Scientist: How does a binder grip a surface that mixes greasy side chains, charges and exposed backbone? That is the problem at this site on a (2Fe-2S) ferredoxin domain-containing protein from Thermotogae.

The target is: MEGVLVIIKVCMGSACLMKGSPEVSKRLVELVTEHGLSRFTTIKGSHCMGPCSDGVVVDIDEKRFTNISMHNVDDFFKKEILQRE

The starting design, a 92-residue minibinder, is: SNVDPVKEALREFVEENGEEQDKIFETIYNEGELDSEELLAMIAMFTFFRSLVRANGLSPEEQREALEYFRDAAREKGHPYMARHLEEVINS

This is the structural model for those sequences.
């Protein structure tokens, strides 16, 4: 049952992998579960999403965010997932 | 050296998980995306590798040696997409 589906895509290209995309992905899965959003949120991996110069690239639906890391992923989730609309 | 226990663990990983991982790498190469279940499996592989690096205190040169071994083990067991991706990581 999906009223509003949110699709999160994490870049799994080789450069993003070396910059921590597995850890960021794991943290995002944990946050979705902890907040009871698993039925309304899908997390996918994506090959090469663009330049990964300063951190991990994460898309939320059609919005692209760069420079995501373990240092800011919790605040990112709060701002972009929990506080949507 | 510190890398020998890592190589043994990587060989064991390839023997137990290589077929599944190879299919996942083929999927992302050909389709450009992984679903959540496939993503978690790929995460588990890289998390496992990084935990070995940390637990054994591998230097950057030893990390490269371990990645090259991992790639070669994947090739030996017939996992070309897994090996291709590891090659890309080595060269990144």
């Amino acid at each position: 049952m999906e009223g509003v589906l949110v699709i999160i895509k994490v870049c799994m290209g080789s450069a993003c992998l070396m910059k921590g995309s597995p850890e960021v992905s794991k943290r995002l899965v944990e946050l979705v579960t902890e907040h009871g959003l698993s039925r309304f949120t899908t997390i996918k991996g994506s090959h090469c999403m663009g330049p990964c110069s300063d951190g991990v690239v994460v898309d939320i639906d059609e919005k692209r965010f760069t420079n995501i890391s373990m240092h800011n992923v919790d605040d990112f989730f709060k701002k972009e997932i929990l506080q949507r609309e | 050296s510190n890398v020998d226990p890592v190589k043994e663990a990587l060989r064991e990983f390839v023997e137990e998980n290589g077929e599944e991982q190879d299919k996942i790498f083929e999927t992302i190469y050909n389709e450009g995306e992984l679903d959540s279940e496939e993503l978690l499996a790929m995460i588990a592989m890289f998390t496992f590798f990084r935990s070995l690096v940390r637990a054994n205190g591998l230097s950057p040169e030893e990390q490269r040696e371990a990645l090259e071994y991992f790639r070669d083990a994947a090739r030996e067991k017939g996992h070309p997409y897994m090996a291709r991706h590891l090659e890309e990581v080595i060269n990144s």

Colleague: Nothing here comes from an assay; the structures and the effects on binding are all computed predictions.

Scientist: Take L34→V + L39→I. The binder's loop residue L34 hydrogen-bonds backbone to backbone with target G45, and L39, in helix 2, rests against target M12, I43, K44 and G45. Is predicted binding better or worse?

Colleague: Much worse, by prediction, so the starting design remains the current lead. No reliable bound arrangement emerges. Both replacements branch close to the backbone, which may fit poorly along the target's strand, but their effects can't be separated.

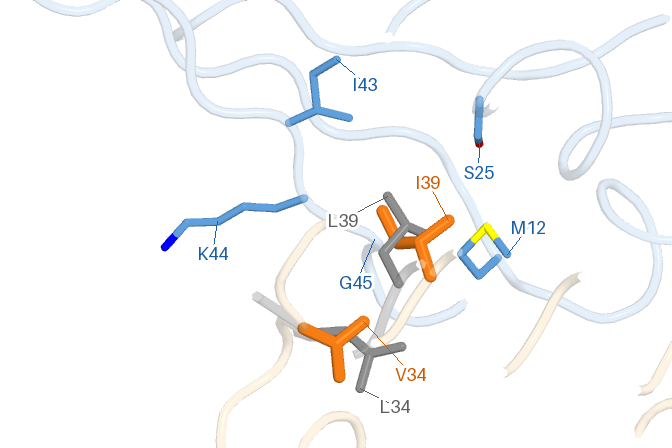
L34→V + L39→I near target M12, I43, K44 and G45, with old side chains gray, new ones orange and target residues blue. In every panel, a dashed line is a polar contact in that particular model; the text follows the consensus of the predictions, so the two can differ.

Scientist: Would L34→Y alone, at that backbone link to target G45, strengthen the grip?

Colleague: No, it weakens the predicted grip. Tyrosine keeps the bond and touches target M12, G45 and S46, but binder I28 loses target S46, and binder L39 trades target G45 for S25. The ring may unsettle its neighbors.

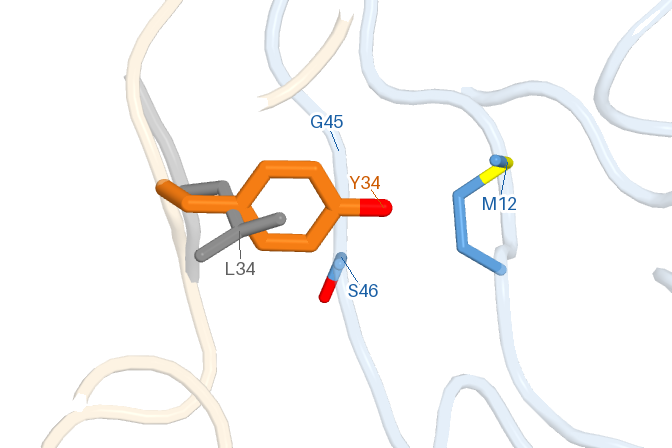
L34→Y beside target M12, G45 and S46.

Scientist: The binder's loop residue E33 forms salt bridges with target K9 and K44. What is expected of E33→H?

Colleague: Binding is expected to be greatly diminished. Histidine only grazes target G45 and S46. Being mostly neutral, it likely can't replace a carboxylate between lysines, despite a new hydrogen bond from binder G32 to target S46.

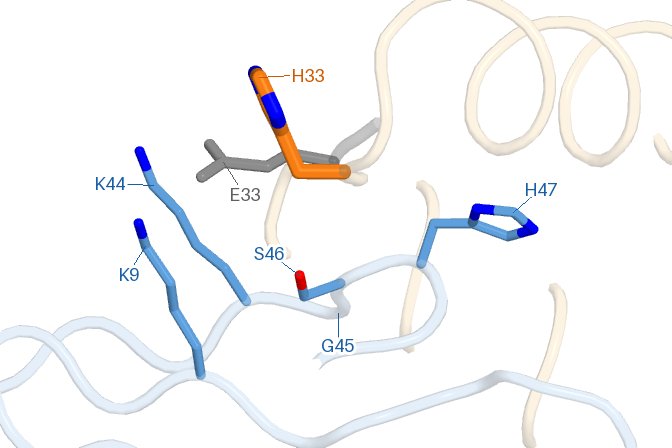
E33→H with target K9, K44, G45 and S46.

Scientist: I28, in binder helix 1, lies against target S46 and H47. Does I28→H hurt?

Colleague: Yes, it hurts predicted binding. Histidine touches target M12 and hydrogen-bonds to target H47, so the contacts don't explain the drop. Perhaps partly burying a polar ring costs more than the bond returns.

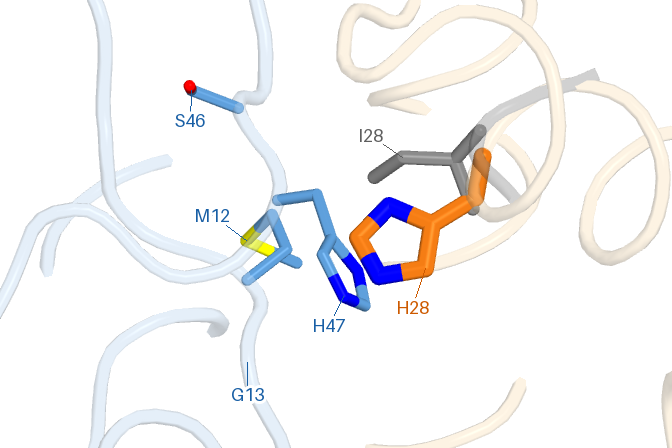
I28→H near target M12, S46 and H47.

Scientist: The binder's own I43, in helix 2, meets target P22 and S25. True or false: I43→A would cost some binding.

Colleague: False; predicted binding rises greatly, and this becomes the current lead. Alanine still touches target P22. Binder S36 gains a backbone-to-backbone bond with target I43, while binder L39 and T47 reach target S25 and P22, respectively. A smaller side chain seems to let the whole helix settle closer.

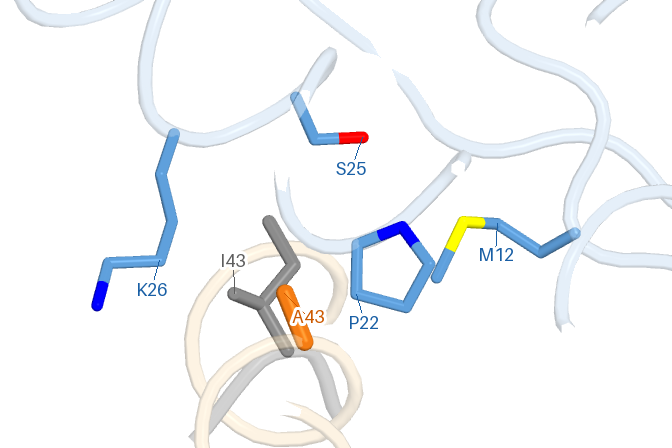
Binder I43→A facing target P22, S25 and K26.

Scientist: V89, in binder helix 4, touches target S14 and M18. If I order V89→S, is it expected to bind better or worse than the current lead?

Colleague: Neither; the prediction is about the same, and the mutation isn't kept. Serine retains only target M18, suggesting that valine's packing matters little here.

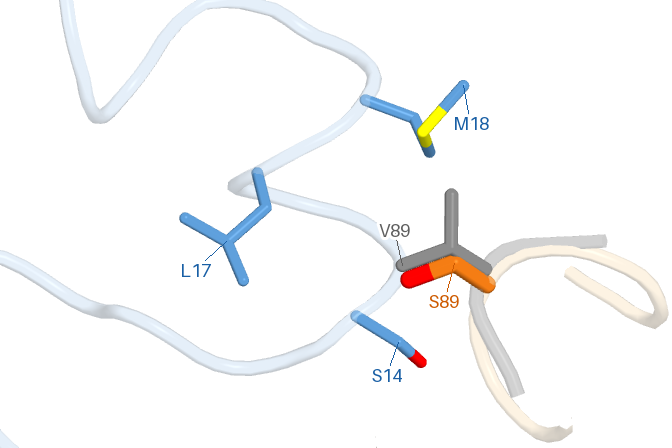
V89→S beside target S14, L17 and M18.

Scientist: Binder L40 contacts target V29, A43 contacts target P22, and E88 just brushes target S14. Would L40→F + A43→I + E88→G tighten the hold?

Colleague: No, modelled binding stays roughly level, and the current lead stands. F40 spans target S25, K26 and V29, the restored isoleucine meets target P22 and K26, and G88 remains marginal. Since alanine was so much better before, the other mutations may be compensating for isoleucine's return.

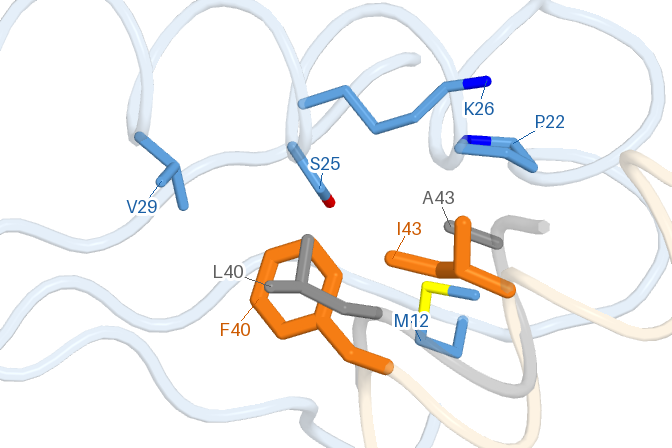
L40→F + A43→I near target P22, S25, K26 and V29.

Scientist: What should I expect from A43→R + F46→I? Both helix 2 residues touch target P22, and F46 also covers target L17.

Colleague: A severe loss of binding is predicted, with no dependable placement on the target. Arginine may crowd the close approach, or the loss of the aromatic ring may leave a hydrophobic gap. This design can't distinguish the two.

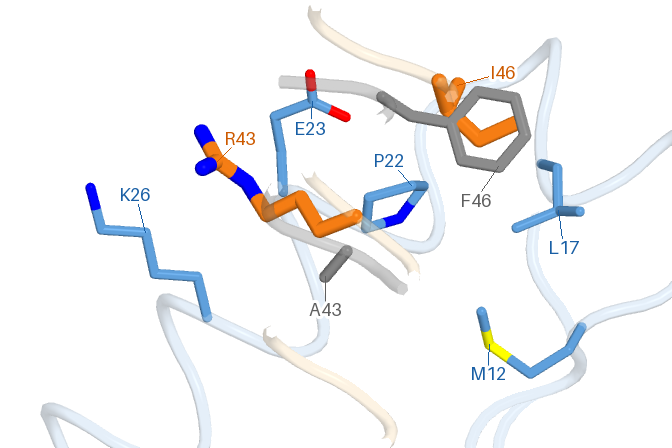
A43→R + F46→I with target L17, P22 and E23.

Scientist: Binder I28 sits on target S46 and H47, and H85, in helix 4, on target S14 and L17. Does I28→R + H85→Y do harm?

Colleague: Yes, predicted binding suffers badly. Y85 keeps those partners and hydrogen-bonds to target M12's backbone, but R28 shifts to target M12, and binder G32 loses its backbone bond with target H47. I suspect arginine disturbs the loop, though neither mutation is isolated.

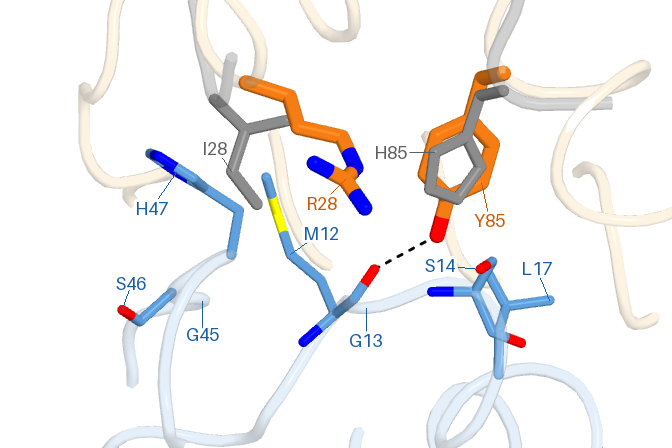
I28→R + H85→Y among target M12, S14, L17, S46 and H47.

Scientist: Binder L34 and S36 bond to the backbone of target G45 and I43, respectively, and L40 touches target V29. True or false: L34→E + S36→M + L40→R would cost binding.

Colleague: True, the computed loss is large, and no convincing complex forms. Methionine removes a hydroxyl beside the target's strand, and both leucines give way to charges that are costly to bury. Any of these could contribute.

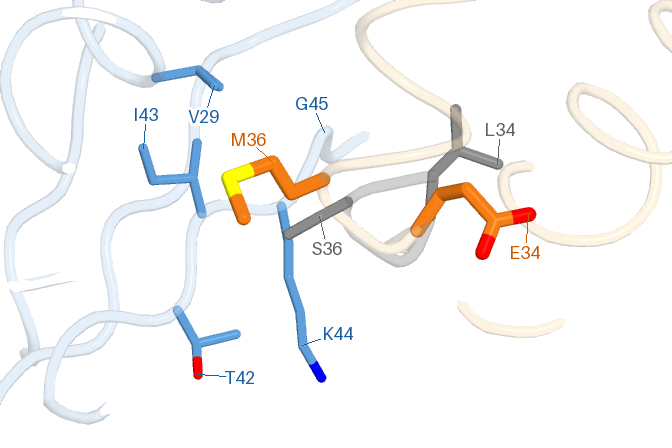
L34→E + S36→M near target V29, I43, K44 and G45.

Scientist: Binder L39 nestles among target M12, S25, I43, K44 and G45. Is L39→F better or worse than the current lead?

Colleague: Far worse; predicted binding drops, and the binder finds no well-defined position. Phenylalanine is hydrophobic too, so shape is the likely problem: a broad, rigid ring may not fit where leucine does.

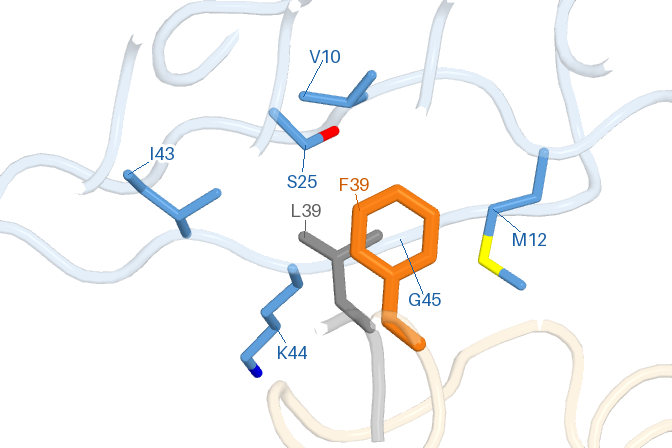
L39→F amid target M12, S25, I43, K44 and G45.

Scientist: Would L34→T + M42→I strengthen the grip? L34 lies on and bonds to target G45, and M42, in helix 2, touches target M12.

Colleague: No, the modelled grip weakens. T34 adds a hydrogen bond to target G45, and I42 keeps target M12. However, binder I28 and T47 lose target S46 and P22, and binder S36 loses a bond to target I43. The added branching may shift how the binder sits.

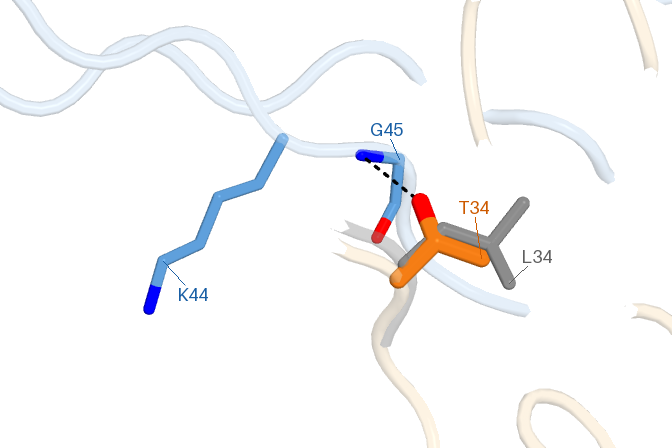
L34→T beside target K44 and G45.

Scientist: What is the outlook for I28→N + L34→T + R50→M? I28 touches target S46 and H47, and L34 bonds to target G45. R50, in helix 2, forms a salt bridge with target E23 and bonds to target L17's backbone.

Colleague: Binding is predicted to be much weaker. T34 again adds its hydrogen bond, but N28 keeps only target H47, and M50 finds no lasting partner. Binder F46 and T47 also leave target P22. Losses at both ends of the site plausibly add up.

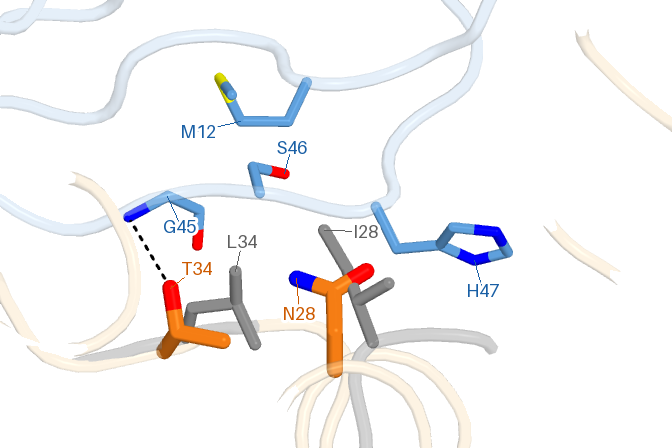
I28→N + L34→T with target M12, G45, S46 and H47.

Scientist: Binder S36 bonds to target I43's backbone, and H85 rests on target S14 and L17. Does S36→T + H85→F hurt?

Colleague: No, it is predicted to help, and both mutations join A43 in the current lead. T36 still hydrogen-bonds to target I43, though the backbone-to-backbone link goes, and F85 covers target G13 as well as S14 and L17. Keeping a hydroxyl while placing a nonpolar ring against leucine may explain the gain, but the credit belongs to the pair.

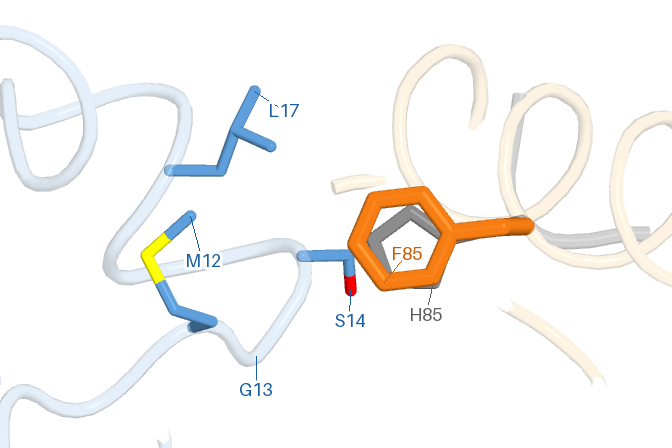
H85→F near target G13, S14 and L17.

Scientist: Binder A43 touches target P22, while E88 hardly reaches target S14. True or false: A43→F + E88→Q would give up binding.

Colleague: True, much of the predicted binding is lost. Q88 stays peripheral. F43 reaches target L17, S21, P22 and S25, but binder L39 comes away from target S25 and I43. The ring probably props the helix out of position, despite its new contacts.

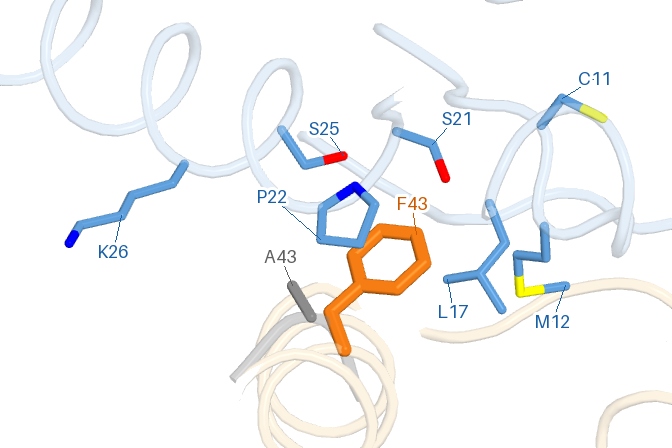
A43→F against target L17, S21, P22 and S25.

Scientist: F13, in binder helix 1, has no persistent contact with the target. Is F13→M expected to bind better or worse?

Colleague: Neither; computed binding is about the same, so the current lead stays. Methionine doesn't engage the target either, which is presumably why.

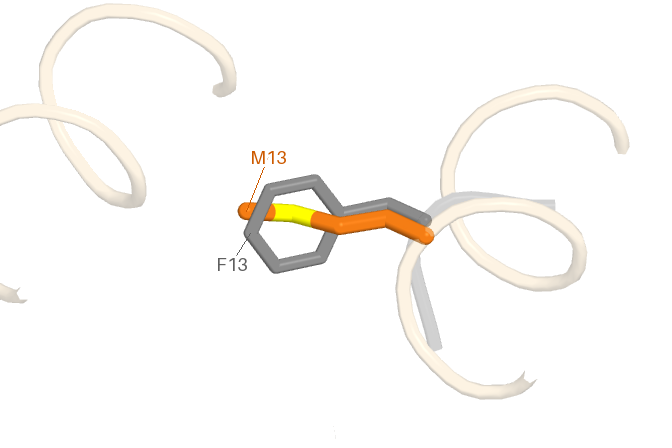
F13→M, with no target residue near enough to draw.

Scientist: Would A41→K + T47→I + R50→F, all in helix 2, strengthen the grip? A41 has no regular target partner, and T47 touches target P22 and E23. R50 pairs with target E23 and bonds to target L17's backbone.

Colleague: Yes, predicted binding strengthens, and all three are carried forward. I47 meets target P22, E23 and K26, F50 lies on target L17 and M18, and K41 stays off the interface. Hydrophobic packing apparently outweighs the lost polar bonds, though no single mutation can be credited.

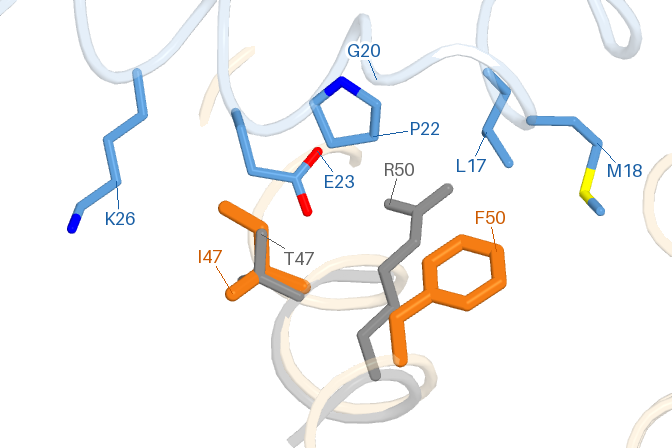
T47→I + R50→F with target L17, M18, P22, E23 and K26.

Scientist: Which design comes out best overall?

Colleague: That one, which is predicted to bind far better than the start. It carries S36→T + A41→K + I43→A + T47→I + R50→F + H85→F.

Its sequence is: SNVDPVKEALREFVEENGEEQDKIFETIYNEGELDTEELLKMAAMFIFFFSLVRANGLSPEEQREALEYFRDAAREKGHPYMARFLEEVINS

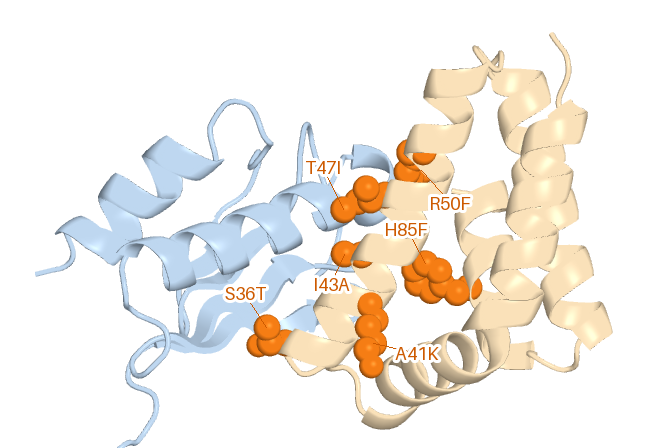
The whole final complex, with the target pale blue, the binder pale orange and side chains that differ from the start as orange spheres.

Scientist: So what does this target want from a binder?

Colleague: Along the target's strand and adjoining loop, the predictions favor backbone recognition: binder G32, L34 and T36 hydrogen-bond to target H47, G45 and I43, respectively. They also favor isoleucine at binder position 28, a small hydroxyl side chain at 36, and an acid at 33 facing target K9 and K44.

In the middle, they favor leucine at binder position 39, with M42 beside it on target M12, and a small alanine at 43 against target P22. Further along, the preferred surface is hydrophobic: binder F46, I47, F50 and F85 cover the patch around target L17, M18 and P22. Binder positions 13 and 89 tolerate the replacements tried.

The predictions argue against removing the acid at 33, placing a ring at 39, or swapping I28 for a polar residue. Every design that replaces L34, or puts arginine or phenylalanine at binder position 43, also fares worse, though most carry other mutations. An extra hydrogen bond or a larger side chain seems to offer little here if it pulls the neighboring residues off the target.